The target is an RNase H family protein from Quatrionicoccus australiensis, or possibly one domain of it. Its site combines helical surfaces with a strand and nearby loops, and the binder is a 71-residue miniprotein.

Target sequence: MPAKFGSRFAGHILVFSDASEKRHGGQAAVIFADTDEEPQINSRTTPLIGSNEQELQAALFALHHAGADFPGKPLALFCDNLDTVNRLQQAKMHGLGEDPELAQMLAEQQIIGGVLENTVITWIKAHATCRGNTLADHHAALAAA

Starting binder: QRPFALFLNLNIDGEDVTVEVPAKYMGGMEHYDPDDPEDREQIEDFAEAMQEYVASMSDEEAKAFARSLQQ

Folding the sequences together gives this model.
Amino acid sequence: MPAKFGSRFAGHILVFSDASEKRHGGQAAVIFADTDEEPQINSRTTPLIGSNEQELQAALFALHHAGADFPGKPLALFCDNLDTVNRLQQAKMHGLGEDPELAQMLAEQQIIGGVLENTVITWIKAHATCRGNTLADHHAALAAA
Amino acid sequence: QRPFALFLNLNIDGEDVTVEVPAKYMGGMEHYDPDDPEDREQIEDFAEAMQEYVASMSDEEAKAFARSLQQ
């Protein structure tokens, strides 16, 4: 867990997502409820669907788990894919009515209503200096193997 | 604390257009400390990544994106 994100996003559950495509698709969610404790890690193997779609699905996978495990808590989602970040920010700003495909994806991923609205969507550079992103990358790659 | 101002340069139909990225698109970077060199670098990396992202767009996509930022 990167300590500086704990202080900057005090009161938020820190959520890192990443995706990988190798033999299979892989998605990982790394969730820090307390910066002093080990994170919760979830991963899954998927078909190959293209890297941008895989990243979006990984972000939604992470929101599902964080929202279900920490209901009512504000989240900070860290993602290195700008297509995903911008799509989620557009949905927060303009509502899901303008992106019905995303609305359907949220329902299919069983993301509790209000979770997206209560999540700060943050871009991070794909770089190994952040433990949460490093763990998400590692577990996504394992799932994709 | 004052949010960072970020401007993107779009090339639409051969014309340079400058669009401000609203603070709400900064995605929690309003929580970053502008006096911390690491935080400044991350904001600058975001700006560069966004500039590359919009540079890959068609003229039609760039126009739609610019409008979405200004709403």

On the target, Lys4 and Arg8 offer positive charge, Leu82 and Trp123 offer hydrophobic surface, and Asp83, Asn86 and Gln90 offer hydrogen bonds. The binder meets them with two helices and a loop region. All structures and effects here come from a computed assessment of the interface, not from measurement. Every mutation is in the binder, and each step is compared with the running best.

## Step 1: positions 24, 46 and 65

K24M, F46A and F65M together rank far lower than the start. Beforehand, loop residue Lys24 rests against target Met93, Phe46 in the first helix covers target Leu82 and Trp123, and Phe65 in the second only grazes the target. The variant cannot be placed reliably. Losing the ring at 46 is a plausible cause, but it is not isolated.

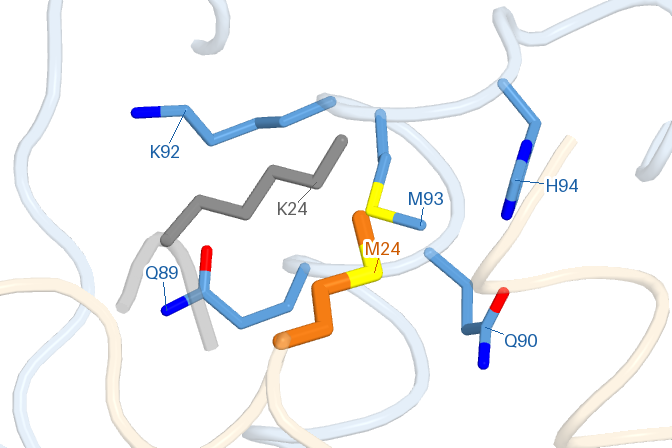
K24M laid onto the earlier pose near target Gln90 and Met93, with the old side chain gray, the new one orange and target residues blue. In every panel, a dashed line is a polar contact in that particular model; some don't hold up in repeat predictions, and the text doesn't count them.

## Step 2: positions 39, 42 and 50

D39E, Q42E and M50Q are predicted to be beneficial as a set. In the first helix, Glu39 keeps the salt bridge to target Arg8 but gives up Lys4. Glu42 pairs with both, where glutamine only brushed target Trp123. Gln50 stays against target Leu82 and turns methionine's packing on Asn86 into a hydrogen bond. Both the added charge and the amide plausibly suit their neighbors, and all three mutations carry forward.

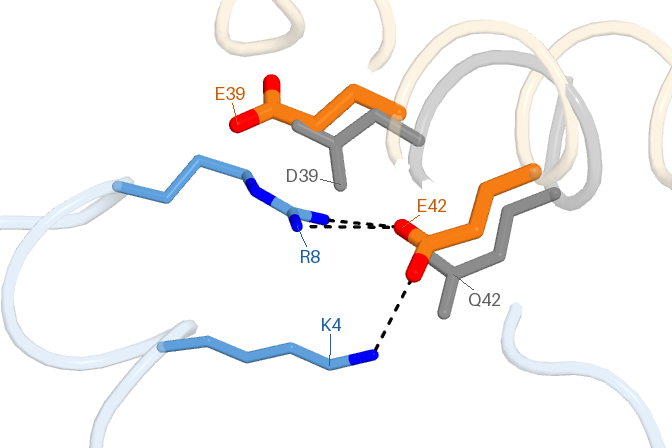
Q42E and D39E beside target Lys4 and Arg8.

## Step 3: positions 32, 53 and 71

Y32F, Y53F and Q71K score far below the running best. Loop residue 32 and helix residue 53 keep their packing but, without hydroxyls, lose hydrogen bonds to target Arg8 and Asp83, respectively. Terminal Lys71 trades a hydrogen bond to target His94 for a salt bridge to Glu98. Binder Gly28 also loses its backbone bond to target Ile121, so there are several suspects.

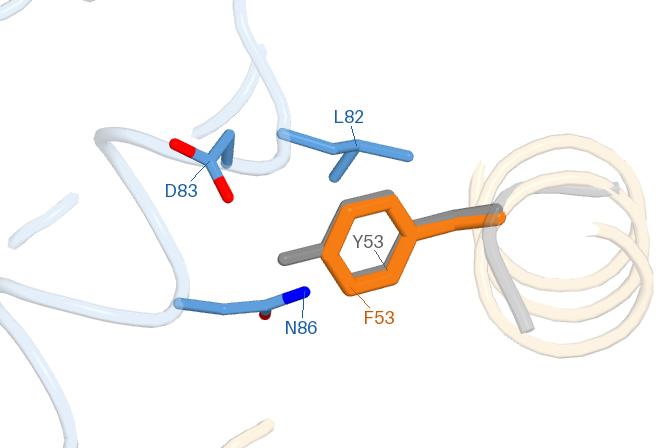
Y53F with target Leu82, Asp83 and Asn86.

## Step 4: position 46

F46Y ranks lower. Tyrosine lies against target Leu82 and Trp123 just as phenylalanine does, so the contacts do not explain the drop.

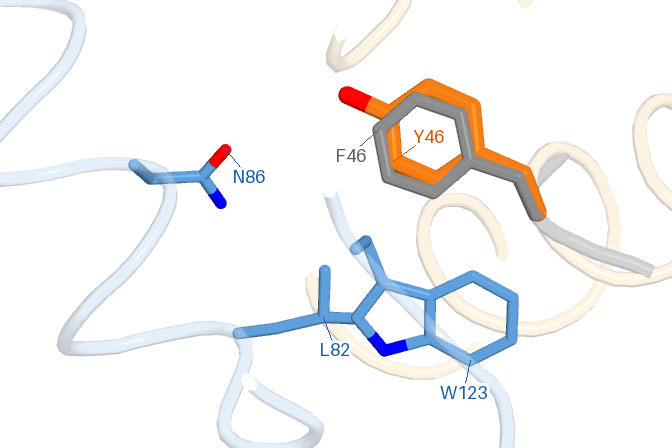
F46Y with target Leu82, Asn86 and Trp123.

## Step 5: position 50

The prediction for Q50V is strongly damaging. Glutamine's contacts with target Leu82 and Asn86 disappear, and the binder adopts another pose. Short, branched valine probably lacks the reach of glutamine or methionine, and it is less comfortable in a helix.

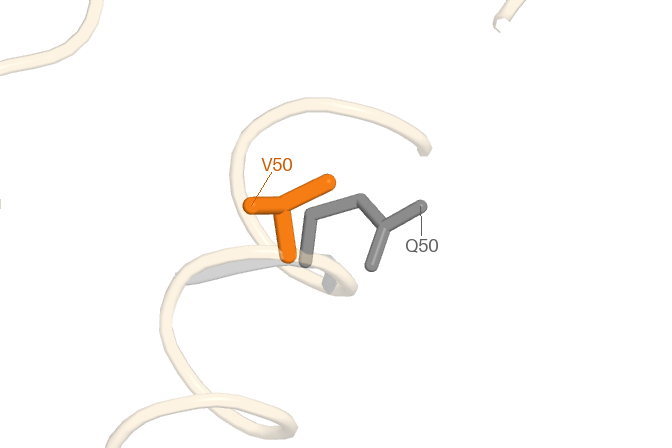
Q50V, with the old binder laid onto the new pose and no target residue near enough to draw.

## Step 6: positions 27, 28 and 50

Combining G27Y, G28P and Q50M ranks far lower. In the loop, Tyr27 reaches target Phe9 and Val120, where glycine made only glancing contacts. Pro28 also meets Phe9, but the backbone bond to target Ile121 is gone, and proline has no backbone NH to offer. Met50 keeps target Leu82 but loses the bond to Asn86. The new packing seems a poor exchange for these hydrogen bonds.

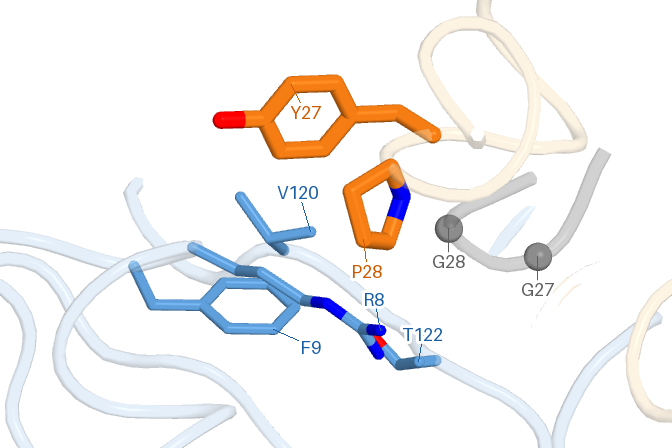
G27Y and G28P near target Phe9 and Val120, with the old binder laid onto the new pose.

## Step 7: position 65

F65T is predicted to be very harmful. Phe65 sits against target Asn86 in the running best, and with threonine no dependable pose emerges. The ring may help hold this particular arrangement together, perhaps by supporting the binder's own fold.

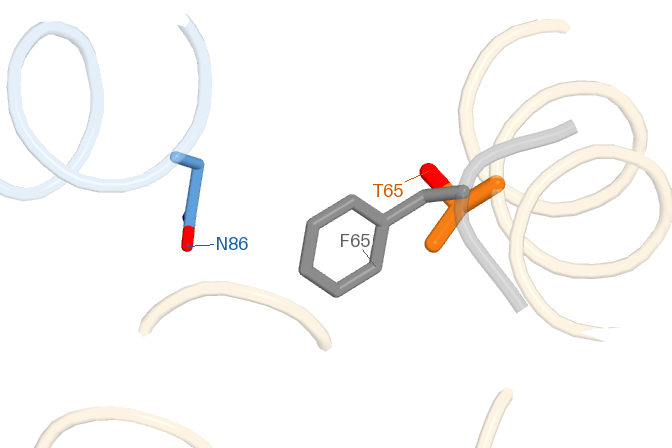
F65T laid onto the earlier pose beside target Asn86.

## Step 8: position 46

F46D scores far below the running best. The ring covering target Leu82 and Trp123 becomes a small charged group, and the model finds no convincing placement. As with the alanine variant, this suggests that the patch needs a large hydrophobic partner.

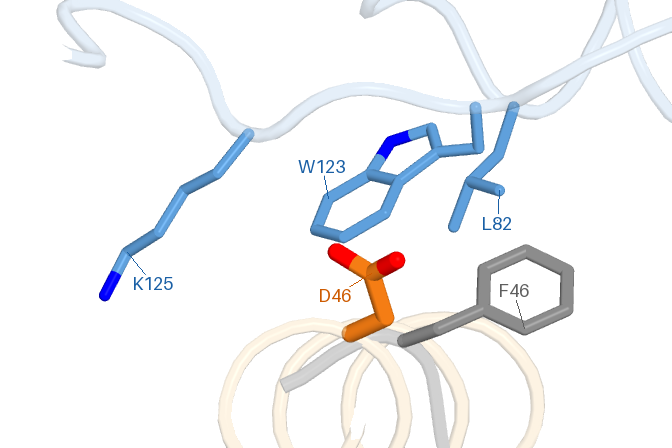
F46D laid onto the earlier pose near target Leu82, Trp123 and Lys125.

## Step 9: position 28

G28D is predicted to be strongly deleterious. Aspartate touches target Phe9, but the backbone bond to Ile121 is lost and the pose shifts, weakening packing as far away as target His94. Glycine's small size and flexibility probably let the loop approach the target strand.

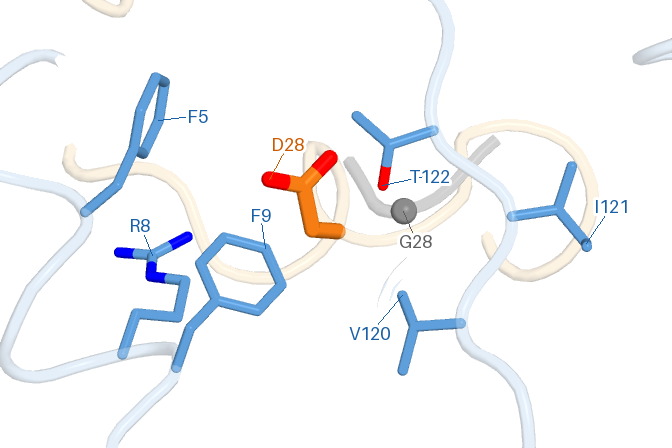
G28D among target Arg8, Phe9, Val120 and Ile121.

## Step 10: positions 38, 39 and 53

Together, E38S, E39V and Y53V rank lower. These first-helix positions lose their salt bridges to target Lys4 and Arg8 and the tyrosine's hold on Leu82 and Asp83. None of the replacements makes a lasting contact, and the binder sits differently, so the blame cannot be divided.

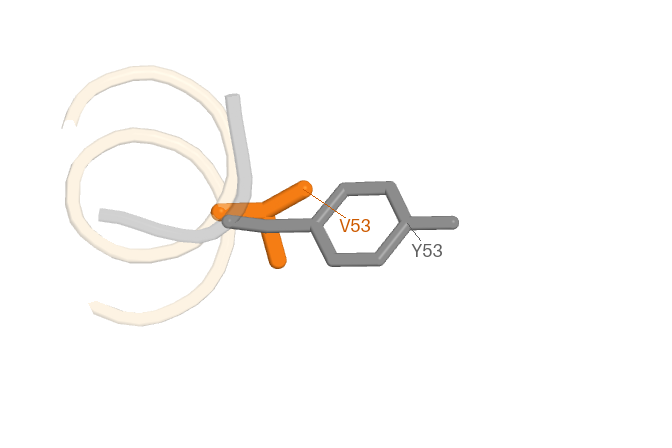
Y53V, with the old binder laid onto the new pose and no target residue within drawing range.

## Step 11: positions 42, 65 and 71

E42Q, F65V and Q71A are predicted to be neutral overall. Yet the three positions lose their respective contacts with target Lys4 and Arg8, Asn86, and His94. Because the pose is different, this says little about whether those contacts matter in the earlier one. The running best is unchanged.

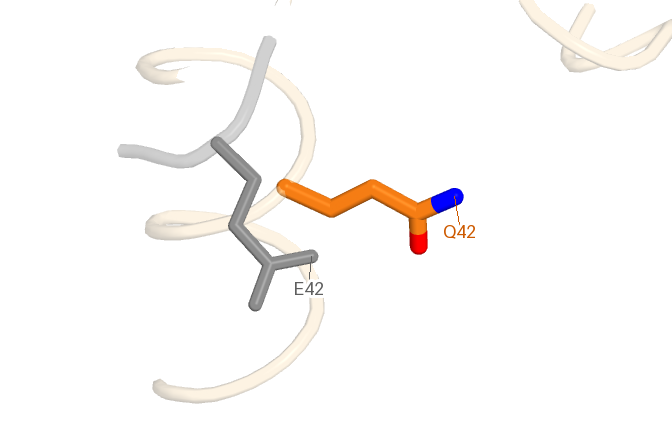
E42Q, with the old binder laid onto the new pose and no target residue close enough to show.

## Step 12: position 53

On its own, Y53F ranks far lower. The ring still lies on target Leu82 and Asp83, but the hydrogen bond to Asp83 is missing, and some loop contacts rearrange. The hydroxyl likely matters because it gives that carboxylate a partner. This mutation could account for much of the drop in step 3.

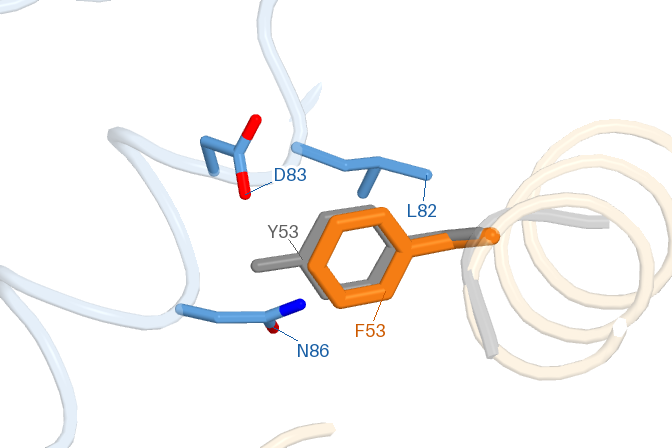
Y53F beside target Leu82, Asp83 and Asn86.

## Step 13: position 28

G28Q scores below the running best. Glutamine leans on target Thr122, and binder Lys24 and Ser68 gain contacts, but the backbone bond to target Ile121 disappears again. Proline, aspartate and glutamine all lose it, which supports a need for glycine here.

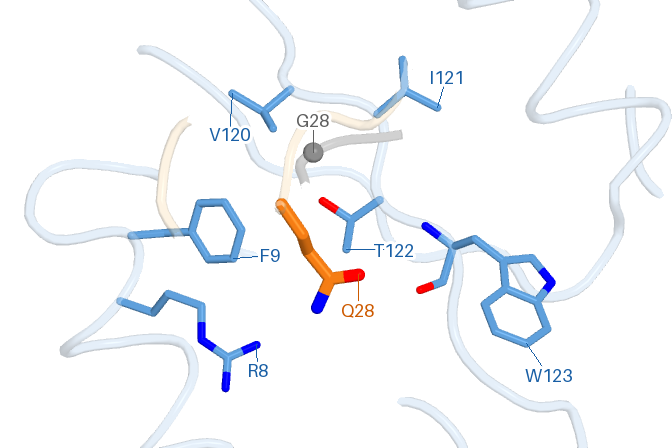
G28Q near target Val120, Ile121, Thr122 and Trp123.

## Step 14: positions 29, 46 and 68

M29N, F46Y and S68Q are predicted to be advantageous together. Loop residue Met29 has no stable contact by this point, whereas Asn29 lies against target Thr122 and Trp123 and hydrogen bonds to the latter's backbone. In the second helix, Gln68 replaces serine's bond to target Gln90 with packing and gains a backbone hydrogen bond with His94. Tyr46 keeps target Trp123 but loses Leu82, and binder Tyr32 leaves target Arg8.

Since F46Y alone ranks lower, the gain more likely comes from the other mutations or the combination. All three carry forward.

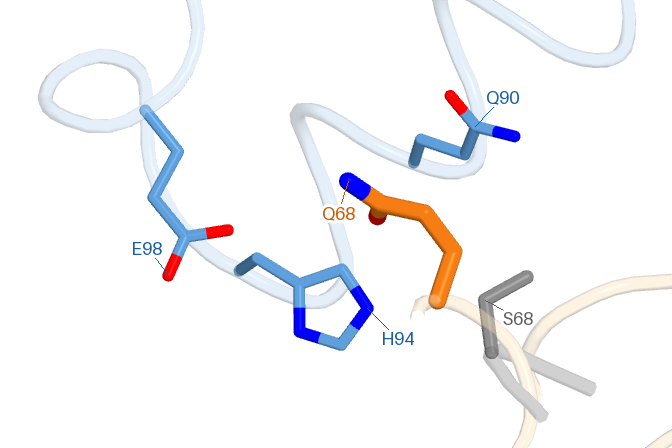
S68Q with target Gln90, His94 and Glu98.

## Step 15: position 25

Y25M ranks higher and joins the running best. The loop tyrosine lies against target Asn86, Gln90 and Met93, with a hydrogen bond to Gln90. Methionine gives up that bond, keeps the packing and adds Gln89. Its flexible chain may follow this helical surface better than a rigid ring.

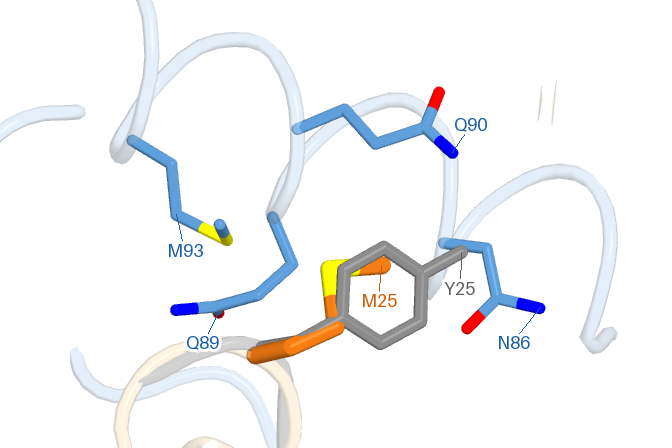
Y25M against target Asn86, Gln89, Gln90 and Met93.

## Step 16: position 39

E39G is predicted to be tolerated, with about the same ranking, and is not kept. Glutamate's packing and salt bridge with target Arg8 vanish, while the backbone of binder Gly28 picks up a bond to that arginine. This bond and the remaining Glu42 may make up for the loss.

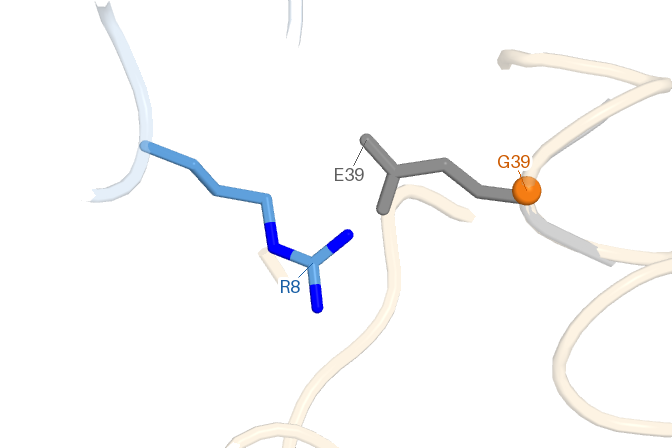
E39G beside target Arg8.

## What the target wants

The overall best is the design from step 15, carrying Y25M, M29N, D39E, Q42E, F46Y, M50Q and S68Q. It ranks far higher than the start, and its interface is predicted with confidence.

Final binder: QRPFALFLNLNIDGEDVTVEVPAKMMGGNEHYDPDDPEEREEIEDYAEAQQEYVASMSDEEAKAFARQLQQ

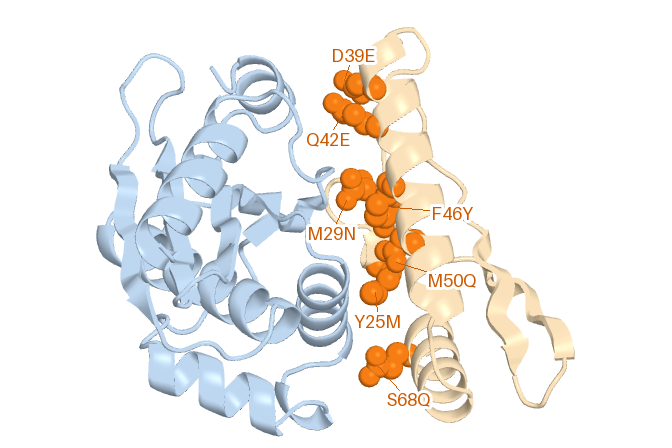
The final complex, with the target pale blue, the binder pale orange and side chains that differ from the start as orange spheres.

Along the binder's first helix, the predictions favor an aromatic ring at 46 against target Trp123, a long side chain such as glutamine at 50 for Leu82 and Asn86, and tyrosine at 53 for Asp83. Acidic residues at 38, 42 and 45 complement target Lys4, Arg8 and Lys125, although their individual worth is untested. The charge at 39 appears dispensable.

In the loop, they favor flexible, hydrophobic methionine at 25 and glycine at 28 for backbone pairing with target Ile121. Asn29 at the target strand and Gln68 near target Gln90 and His94 have support only as part of a group. Phe65 is worth keeping for this pose.

The predictions argue against a small or charged residue at 46, valine at 50, threonine at 65, removing the hydroxyl at 53, and trading the backbone bond at 28 for side-chain packing.